# Fitting a minibinder to an SMI1/KNR4 family protein

The site on this SMI1/KNR4 family protein from Cyanobacteriota mixes greasy and aromatic strands with helices and loops that carry both kinds of charge. A binder has to cover the nonpolar surface while compensating any polar groups it pulls away from water.

Our starting point is a 65-residue minibinder with two helices. All structures here are predictions, and the changes in binding are computed from them rather than measured.

Target sequence: MQVESSQLKAILESIERARSKIRWKPGKAAPHLAKRVRLGHLPEDATLEKYEETIAAVLNQPDAGLYLFVYGSSIYPTAIALVEGRIWLAMLGLDGVLETGFPPEDPESYLADDSFIYLGLLKDLEA

Starting binder: MKRVSEEGFKRMLEALARRKTASREEAREILARVSDRSNEDEEESKRVDSYAESRGNPNYTPDDD

Predicted starting complex, target first:
Amino acid sequence: MQVESSQLKAILESIERARSKIRWKPGKAAPHLAKRVRLGHLPEDATLEKYEETIAAVLNQPDAGLYLFVYGSSIYPTAIALVEGRIWLAMLGLDGVLETGFPPEDPESYLADDSFIYLGLLKDLEA
Amino acid sequence: MKRVSEEGFKRMLEALARRKTASREEAREILARVSDRSNEDEEESKRVDSYAESRGNPNYTPDDD
């Protein structure tokens, strides 16, 4: 996969912004946390802080895979990593604001879709 | 949820990377459009998280928010 150097830089800057502070679109954090608990992805007593720690763990894994999720006319940087034995993703906009973070039920099938463009491992891309 | 080893995760990523190399022209076309950021599609932006989650968890029920 060949990506223009300036495009890759913008994508990696979005990841860095998310690393410095997990930010949600207005009104989205609580519903996303509730879904994580309802679906059994986080324990019933999980806090938003714990949820955001899980998302941060994905974004800070050097062995995380980085994808671009294509939706409509936009792309959404999507990191995927192993966290405590479960594969989680963190999906954000180019502005570094989080869209969602969750563990897909079947990660290989999920990421195989043509809407995901693979870029490489974070450690390789940031080297 | 089934636990995954580090080796299993790395094998998954390598298998996906091999499978997806055939889409390079499509990826290049999409990325060329990213530099044209005049369009903010508010409808798509409001729905991308629900769409992404519904594909990832078959028991997902869209919330009412």
């Amino acid at each position: 996969m060949q990506v223009e150097s300036s495009q890759l830089k913008a994508i990696l800057e979005s990841i860095e912004r998310a690393r410095s502070k997990i930010r949600w679109k207005p009104g989205k954090a609580a519903p996303h946390l509730a879904k994580r608990v309802r679906l059994g992805h986080l324990p019933e007593d999980a806090t938003l802080e714990k949820y955001e720690e899980t998302i941060a763990a994905v974004l800070n894994q050097p062995d995380a895979g980085l994808y671009l999720f294509v939706y409509g006319s936009s792309i959404y940087p999507t990191a995927i990593a192993l966290v405590e034995g479960r594969i989680w993703l963190a999906m954000l906009g180019l502005d570094g604001v989080l869209e969602t973070g969750f563990p897909p039920e079947d990660p290989e099938s999920y990421l195989a879709d043509d809407s995901f463009i693979y870029l490489g491992l974070l450690k390789d891309l940031e080297a | 949820m089934k636990r995954v080893s580090e080796e299993g995760f790395k094998r998954m990523l390598e298998a996906l990377a091999r499978r997806k190399t055939a889409s390079r022209e499509e990826a290049r076309e999409i990325l060329a459009r990213v530099s044209d950021r005049s369009n903010e599609d508010e409808e798509e932006s409001k729905r991308v998280d629900s769409y992404a989650e519904s594909r990832g968890n078959p028991n997902y029920t869209p919330d009412d928010d």

## 1. What does M1Q+A17E+D36N do to the starting design?

The modelled interface improves with M1Q+A17E+D36N. At the binder's N terminus, M1 rests against target R86. Glutamine keeps that contact, reaches target I87, E105 and P107, and hydrogen-bonds to the backbone of I87 and P104.

Binder E17 meets target Y118 just as alanine does, and loop position 36 has no steady partner either way. The new amide looks like the useful part, though it is not tested alone. All three substitutions enter the running best.

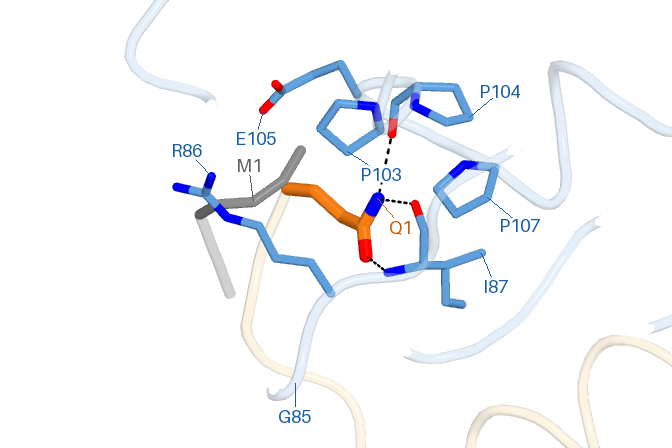
M1Q beside target R86, I87, P104, E105 and P107, with the old side chain gray, the new one orange and target residues blue. These views use one predicted model apiece and draw its polar contacts as dashes; some don't hold up in repeat predictions, and the text doesn't count them.

## 2. Does R37K matter in the connecting loop?

R37K leaves predicted affinity about the same. Between the binder's helices, arginine lies against target S73, whereas lysine only grazes target L94. Binder N36 gains a hydrogen bond to target Q7, perhaps offsetting the loss. The running best keeps R37.

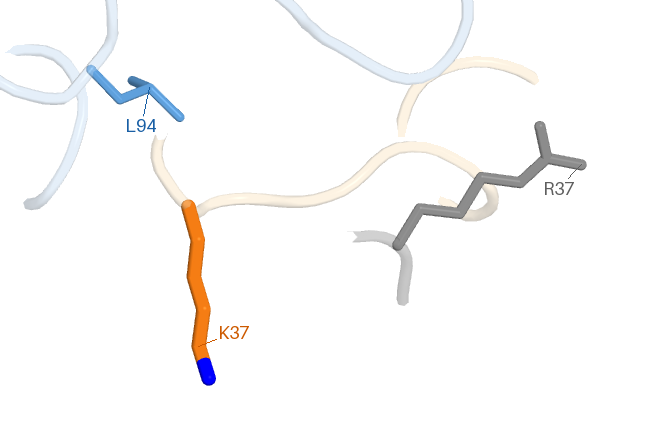
R37K near target L94, with the old binder overlaid on the new pose.

## 3. How does V4D fare near the N terminus?

Predicted affinity is lower with V4D. The backbone hydrogen bond to target G85 and the contact with target I87 survive, but valine's contact with target L82 goes. Binder Q1 also lets go of target R86 and I87. A carboxylate is probably costly to bury beside these greasy side chains, and V4 stays.

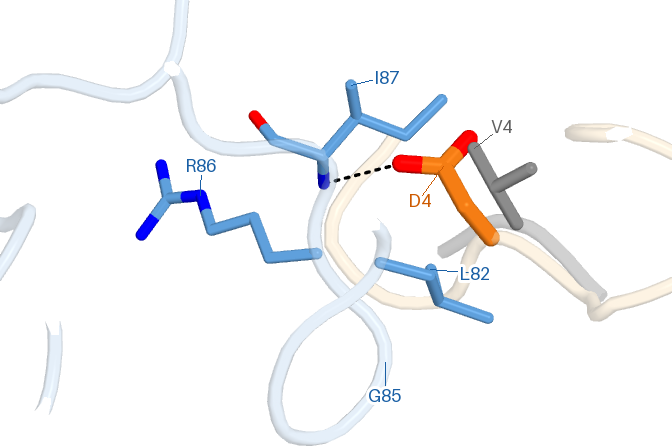
V4D alongside target L82, G85, R86 and I87.

## 4. What follows from R28A+Y51K+D65Q?

With R28A+Y51K+D65Q, the modelled interface deteriorates. In the binder's second helix, Y51 leans on target F69 and Y71, while lysine retains only Y71. Binder R28 gives up a faint touch on target Q2, and position 65 has no steady partner before or after. The lost ring is the likeliest cause, although this mutant cannot separate the three. None is kept.

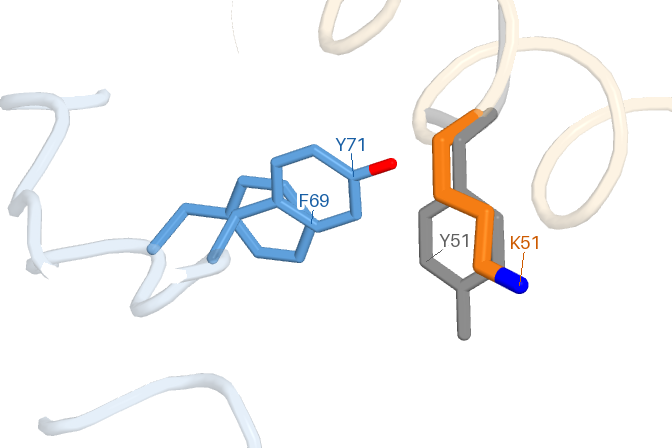
Y51K from the triple mutant, beside target F69 and Y71.

## 5. What happens when K2G removes a side chain?

K2G makes little difference to predicted affinity. Lysine and glycine alike only brush target G85, which suggests that this side chain in the binder's opening loop contributes little. The running best is unchanged.

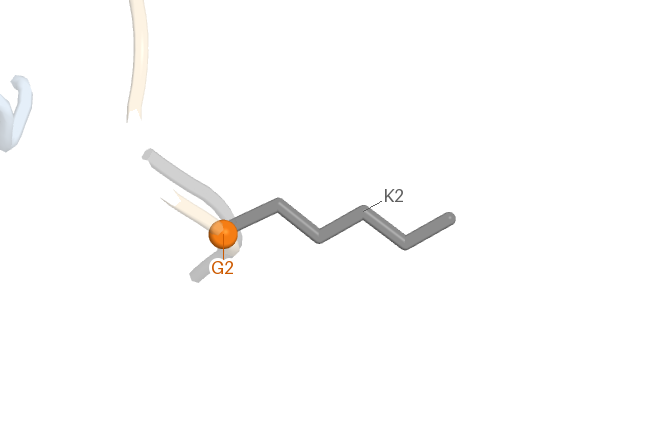
K2G, with no target residue close enough to be drawn.

## 6. What does Y51K do alone?

By itself, Y51K lowers predicted affinity. Contact with target F69 again disappears, and binder E53 loses its hydrogen bond to target H32. A flexible lysine can lie along target Y71, but it apparently cannot span both aromatic residues as tyrosine's broad ring does. Y51 stays.

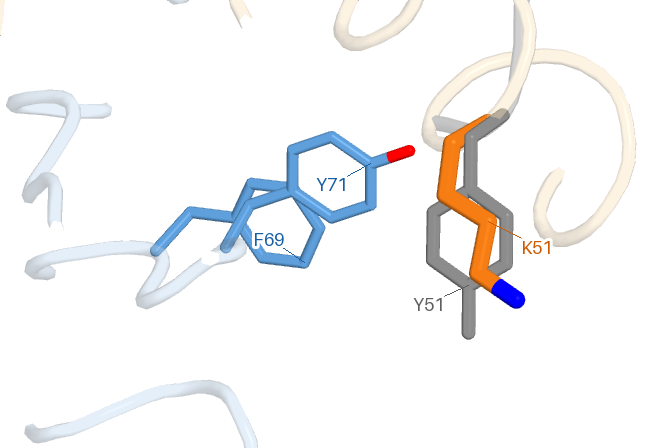
Y51K as a single substitution, beside target F69 and Y71.

## 7. How does the binder respond to R19M+K20L+E53S?

The modelled interface deteriorates sharply under R19M+K20L+E53S. In the running best, binder R19 forms a salt bridge with target E108, and binder K20 hydrogen-bonds to the target backbone at L111, A112, D113 and F116. On the second helix, E53 pairs with target K35 and R36 and hydrogen-bonds to target H32 and T100.

The mutant removes all three charges and cannot be placed reliably on the target, so its contacts are unknown and no one substitution can take the blame. It is discarded.

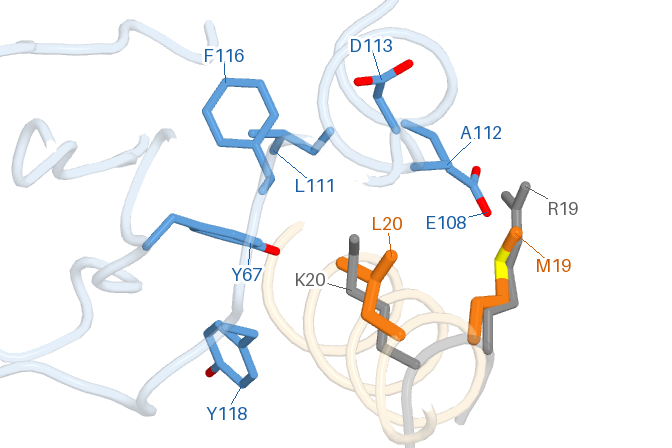
K20L and R19M, with target residues including E108, L111, A112, D113 and F116.

## 8. What comes of trading charge for hydrocarbon with D49I?

Predicted affinity is higher with D49I. Aspartate, in the binder's second helix, makes a salt bridge with target K28 and a hydrogen bond to target H32, but it also sits near the target's negative E99. Isoleucine gives up both polar bonds and still nestles against H32 and E99.

Relief from charge repulsion plausibly outweighs the lost bonds, a reminder to judge a salt bridge together with its neighbors. D49I joins the running best.

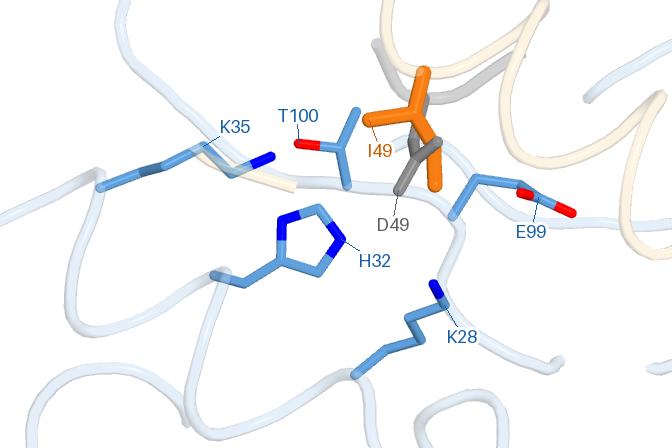
D49I among target K28, H32, K35, E99 and T100.

## 9. Does R55K change things in the second helix?

The modelled interface holds level with R55K. Both side chains lie against target Y110 and D113. Arginine's hydrogen bond to the Y110 backbone gives way to a salt bridge from lysine to D113, seemingly an even trade. R55 remains.

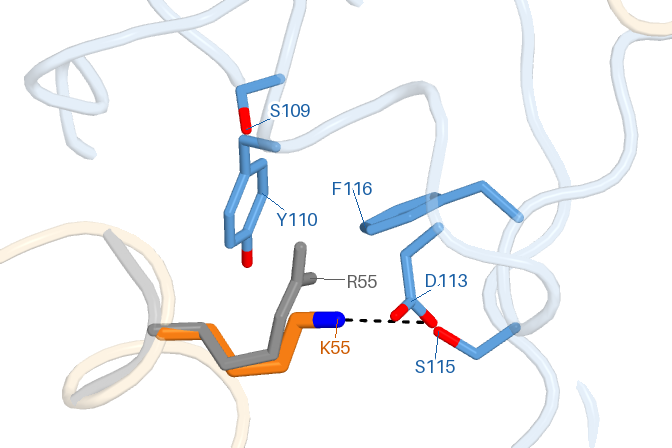
R55K next to target Y110 and D113.

## 10. Where does N39E+I49H+R55I lead?

N39E+I49H+R55I gives far lower predicted affinity. Binder loop position 39 loses its glancing contacts with target K25, S74 and Y76. Histidine at 49 keeps target H32 and hydrogen-bonds to target K35, but leaves target E99. Isoleucine at 55 stays against target Y110 and D113 without arginine's hydrogen bond.

Several losses may add up, though the contacts do not clearly explain so large a drop. The mutant is set aside.

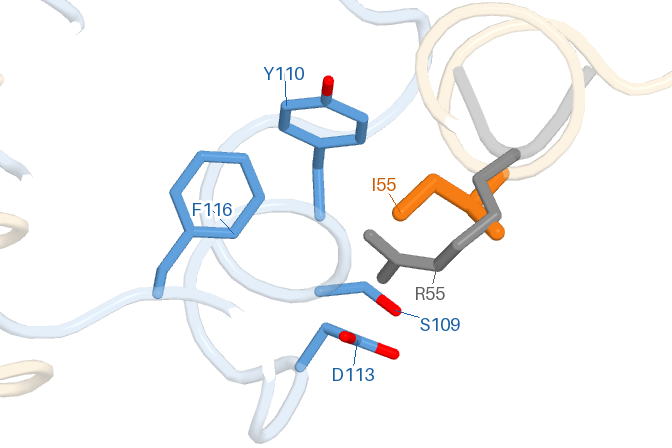
R55I with target S109, Y110, D113 and F116.

## 11. What does a longer side chain do in A15R?

A15R improves the modelled interface. From the binder's first helix, alanine scarcely reaches target E108, while arginine forms a salt bridge with it. Binder R19 no longer bridges to that glutamate once D49I is present, so R15 may be filling a vacancy. The substitution is carried forward.

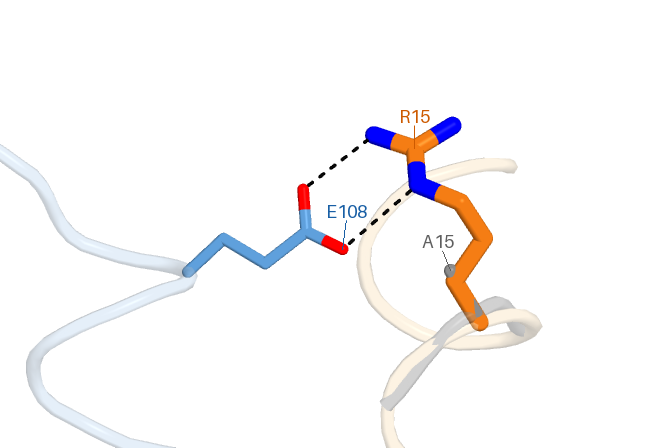
A15R beside target E108.

## 12. How much does K20A matter?

Predicted affinity hardly moves with K20A. Alanine keeps contact with target Y118 but forfeits the hydrogen bonds to the target backbone at L111, A112, D113 and F116. Neighboring binder R19 picks up a bond to the backbone of target A112, which may compensate. A well-connected residue can thus be dispensable in the model, although the running best retains K20.

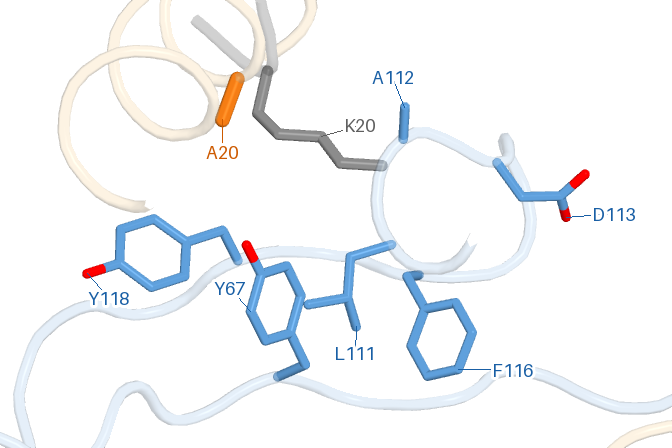
K20A near target L111, A112, D113, F116 and Y118.

## 13. What is the effect of L31I+R55K+D65Q?

Predicted affinity falls steeply with L31I+R55K+D65Q. Late in the binder's first helix, L31 fits among target Q2, V3, L68 and I117. Isoleucine, which branches nearer the backbone, keeps only L68 of these and adds target Q7. At the binder's tail, D65 by now has a salt bridge to target K35, which glutamine loses.

Binder K55 again pairs with target D113. Since R55K alone is neutral in an earlier background, suspicion falls on the other two, without singling out either. None is adopted.

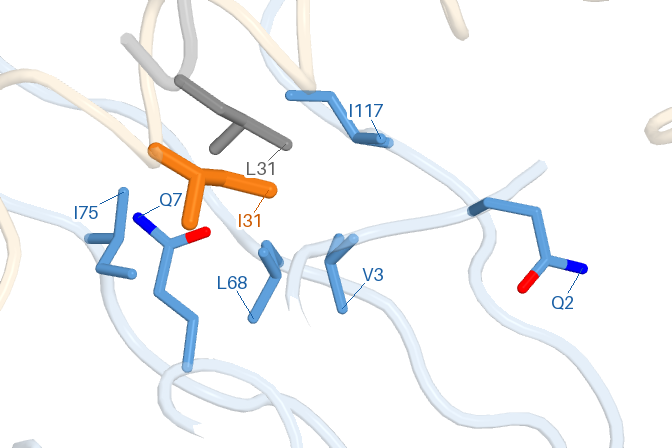
L31I among target Q2, V3, Q7, L68 and I117.

## 14. Does N59L make a difference in the tail?

N59L leaves the modelled interface much as it is. Asparagine skims target R38 and L39, and leucine skims only L39. The position is probably too peripheral for a greasy side chain to bury much surface, and N59 stays.

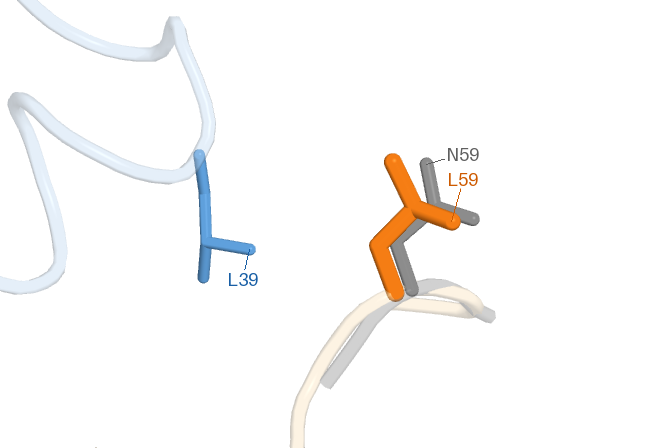
N59L near target L39.

## 15. How does M12L play out in the first helix?

The modelled interface deteriorates with M12L. Methionine stretches across target I87, P107 and E108, whereas leucine meets only E108. Binder K20 also loses its bonds to the backbone of target L111 and A112. Both methionine and leucine are hydrophobic, so reach and flexibility probably make the difference. M12 is retained.

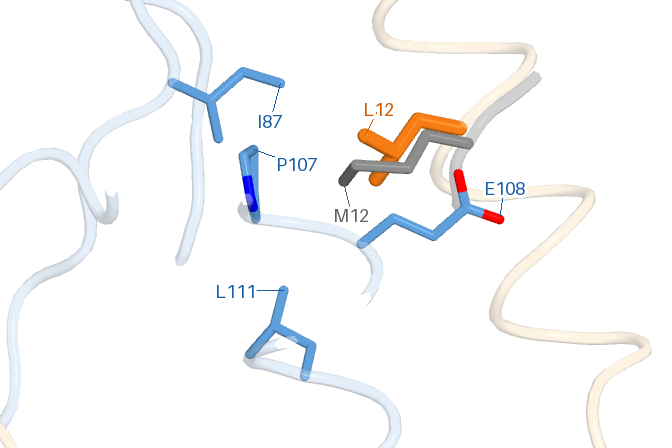
M12L with target I87, P107, E108 and L111.

## 16. What happens when L16H introduces a polar ring?

With L16H, predicted affinity is essentially unchanged. Histidine keeps leucine's contacts with target E108 and L111, trades target A112 for Y67 and Y118, and hydrogen-bonds to Y67 and the E108 backbone. Meanwhile, binder K20 loses its bonds to the backbone of target L111 and A112. Gains and losses may cancel, and L16 stays.

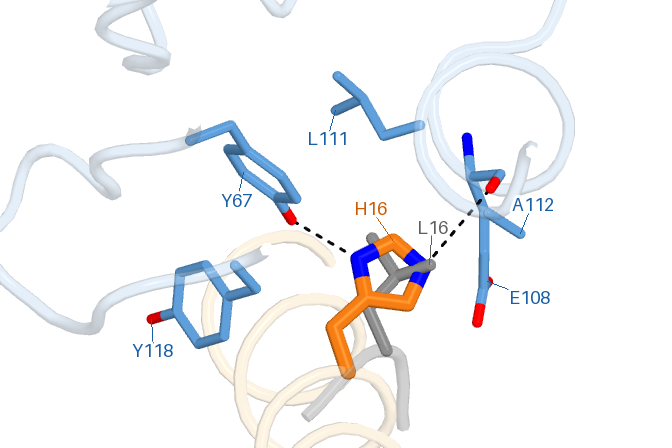
L16H among target Y67, E108, L111, A112 and Y118.

## What does this target want from a binder?

The overall best design comes from mutant 11 and carries M1Q+A15R+A17E+D36N+D49I. Its predicted affinity is far higher than the starting design's, and its interface is modelled with confidence.

Final binder: QKRVSEEGFKRMLERLERRKTASREEAREILARVSNRSNEDEEESKRVISYAESRGNPNYTPDDD

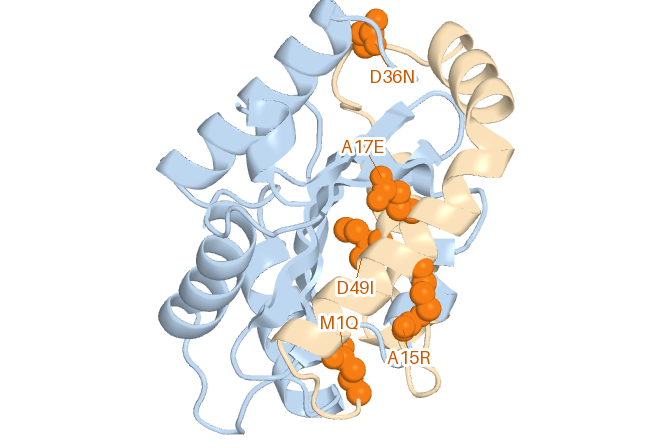
The final complex, with the target pale blue, the binder pale orange and side chains that differ from the start as orange spheres.

The predictions favor well-fitted nonpolar contacts: binder V4 against target L82 and I87, a long, flexible M12 reaching target I87 and P107, and an aromatic Y51 across target F69 and Y71. Shape seems to count, since even leucine falls short at position 12.

They also favor matching the local charge, with arginine at binder position 15 facing target E108 and an uncharged isoleucine at 49 beside target E99. Binder Q1, L31 and the acidic E53 and D65 near target K35 look worth keeping, although that evidence comes only from combined substitutions.

Binder positions 2, 16, 20, 37, 55 and 59 each tolerate the single change tried. What the predictions discourage is putting a charge in place of the nonpolar contacts at 4 and 51, placing an acid at 49, or stripping several charged contacts at once.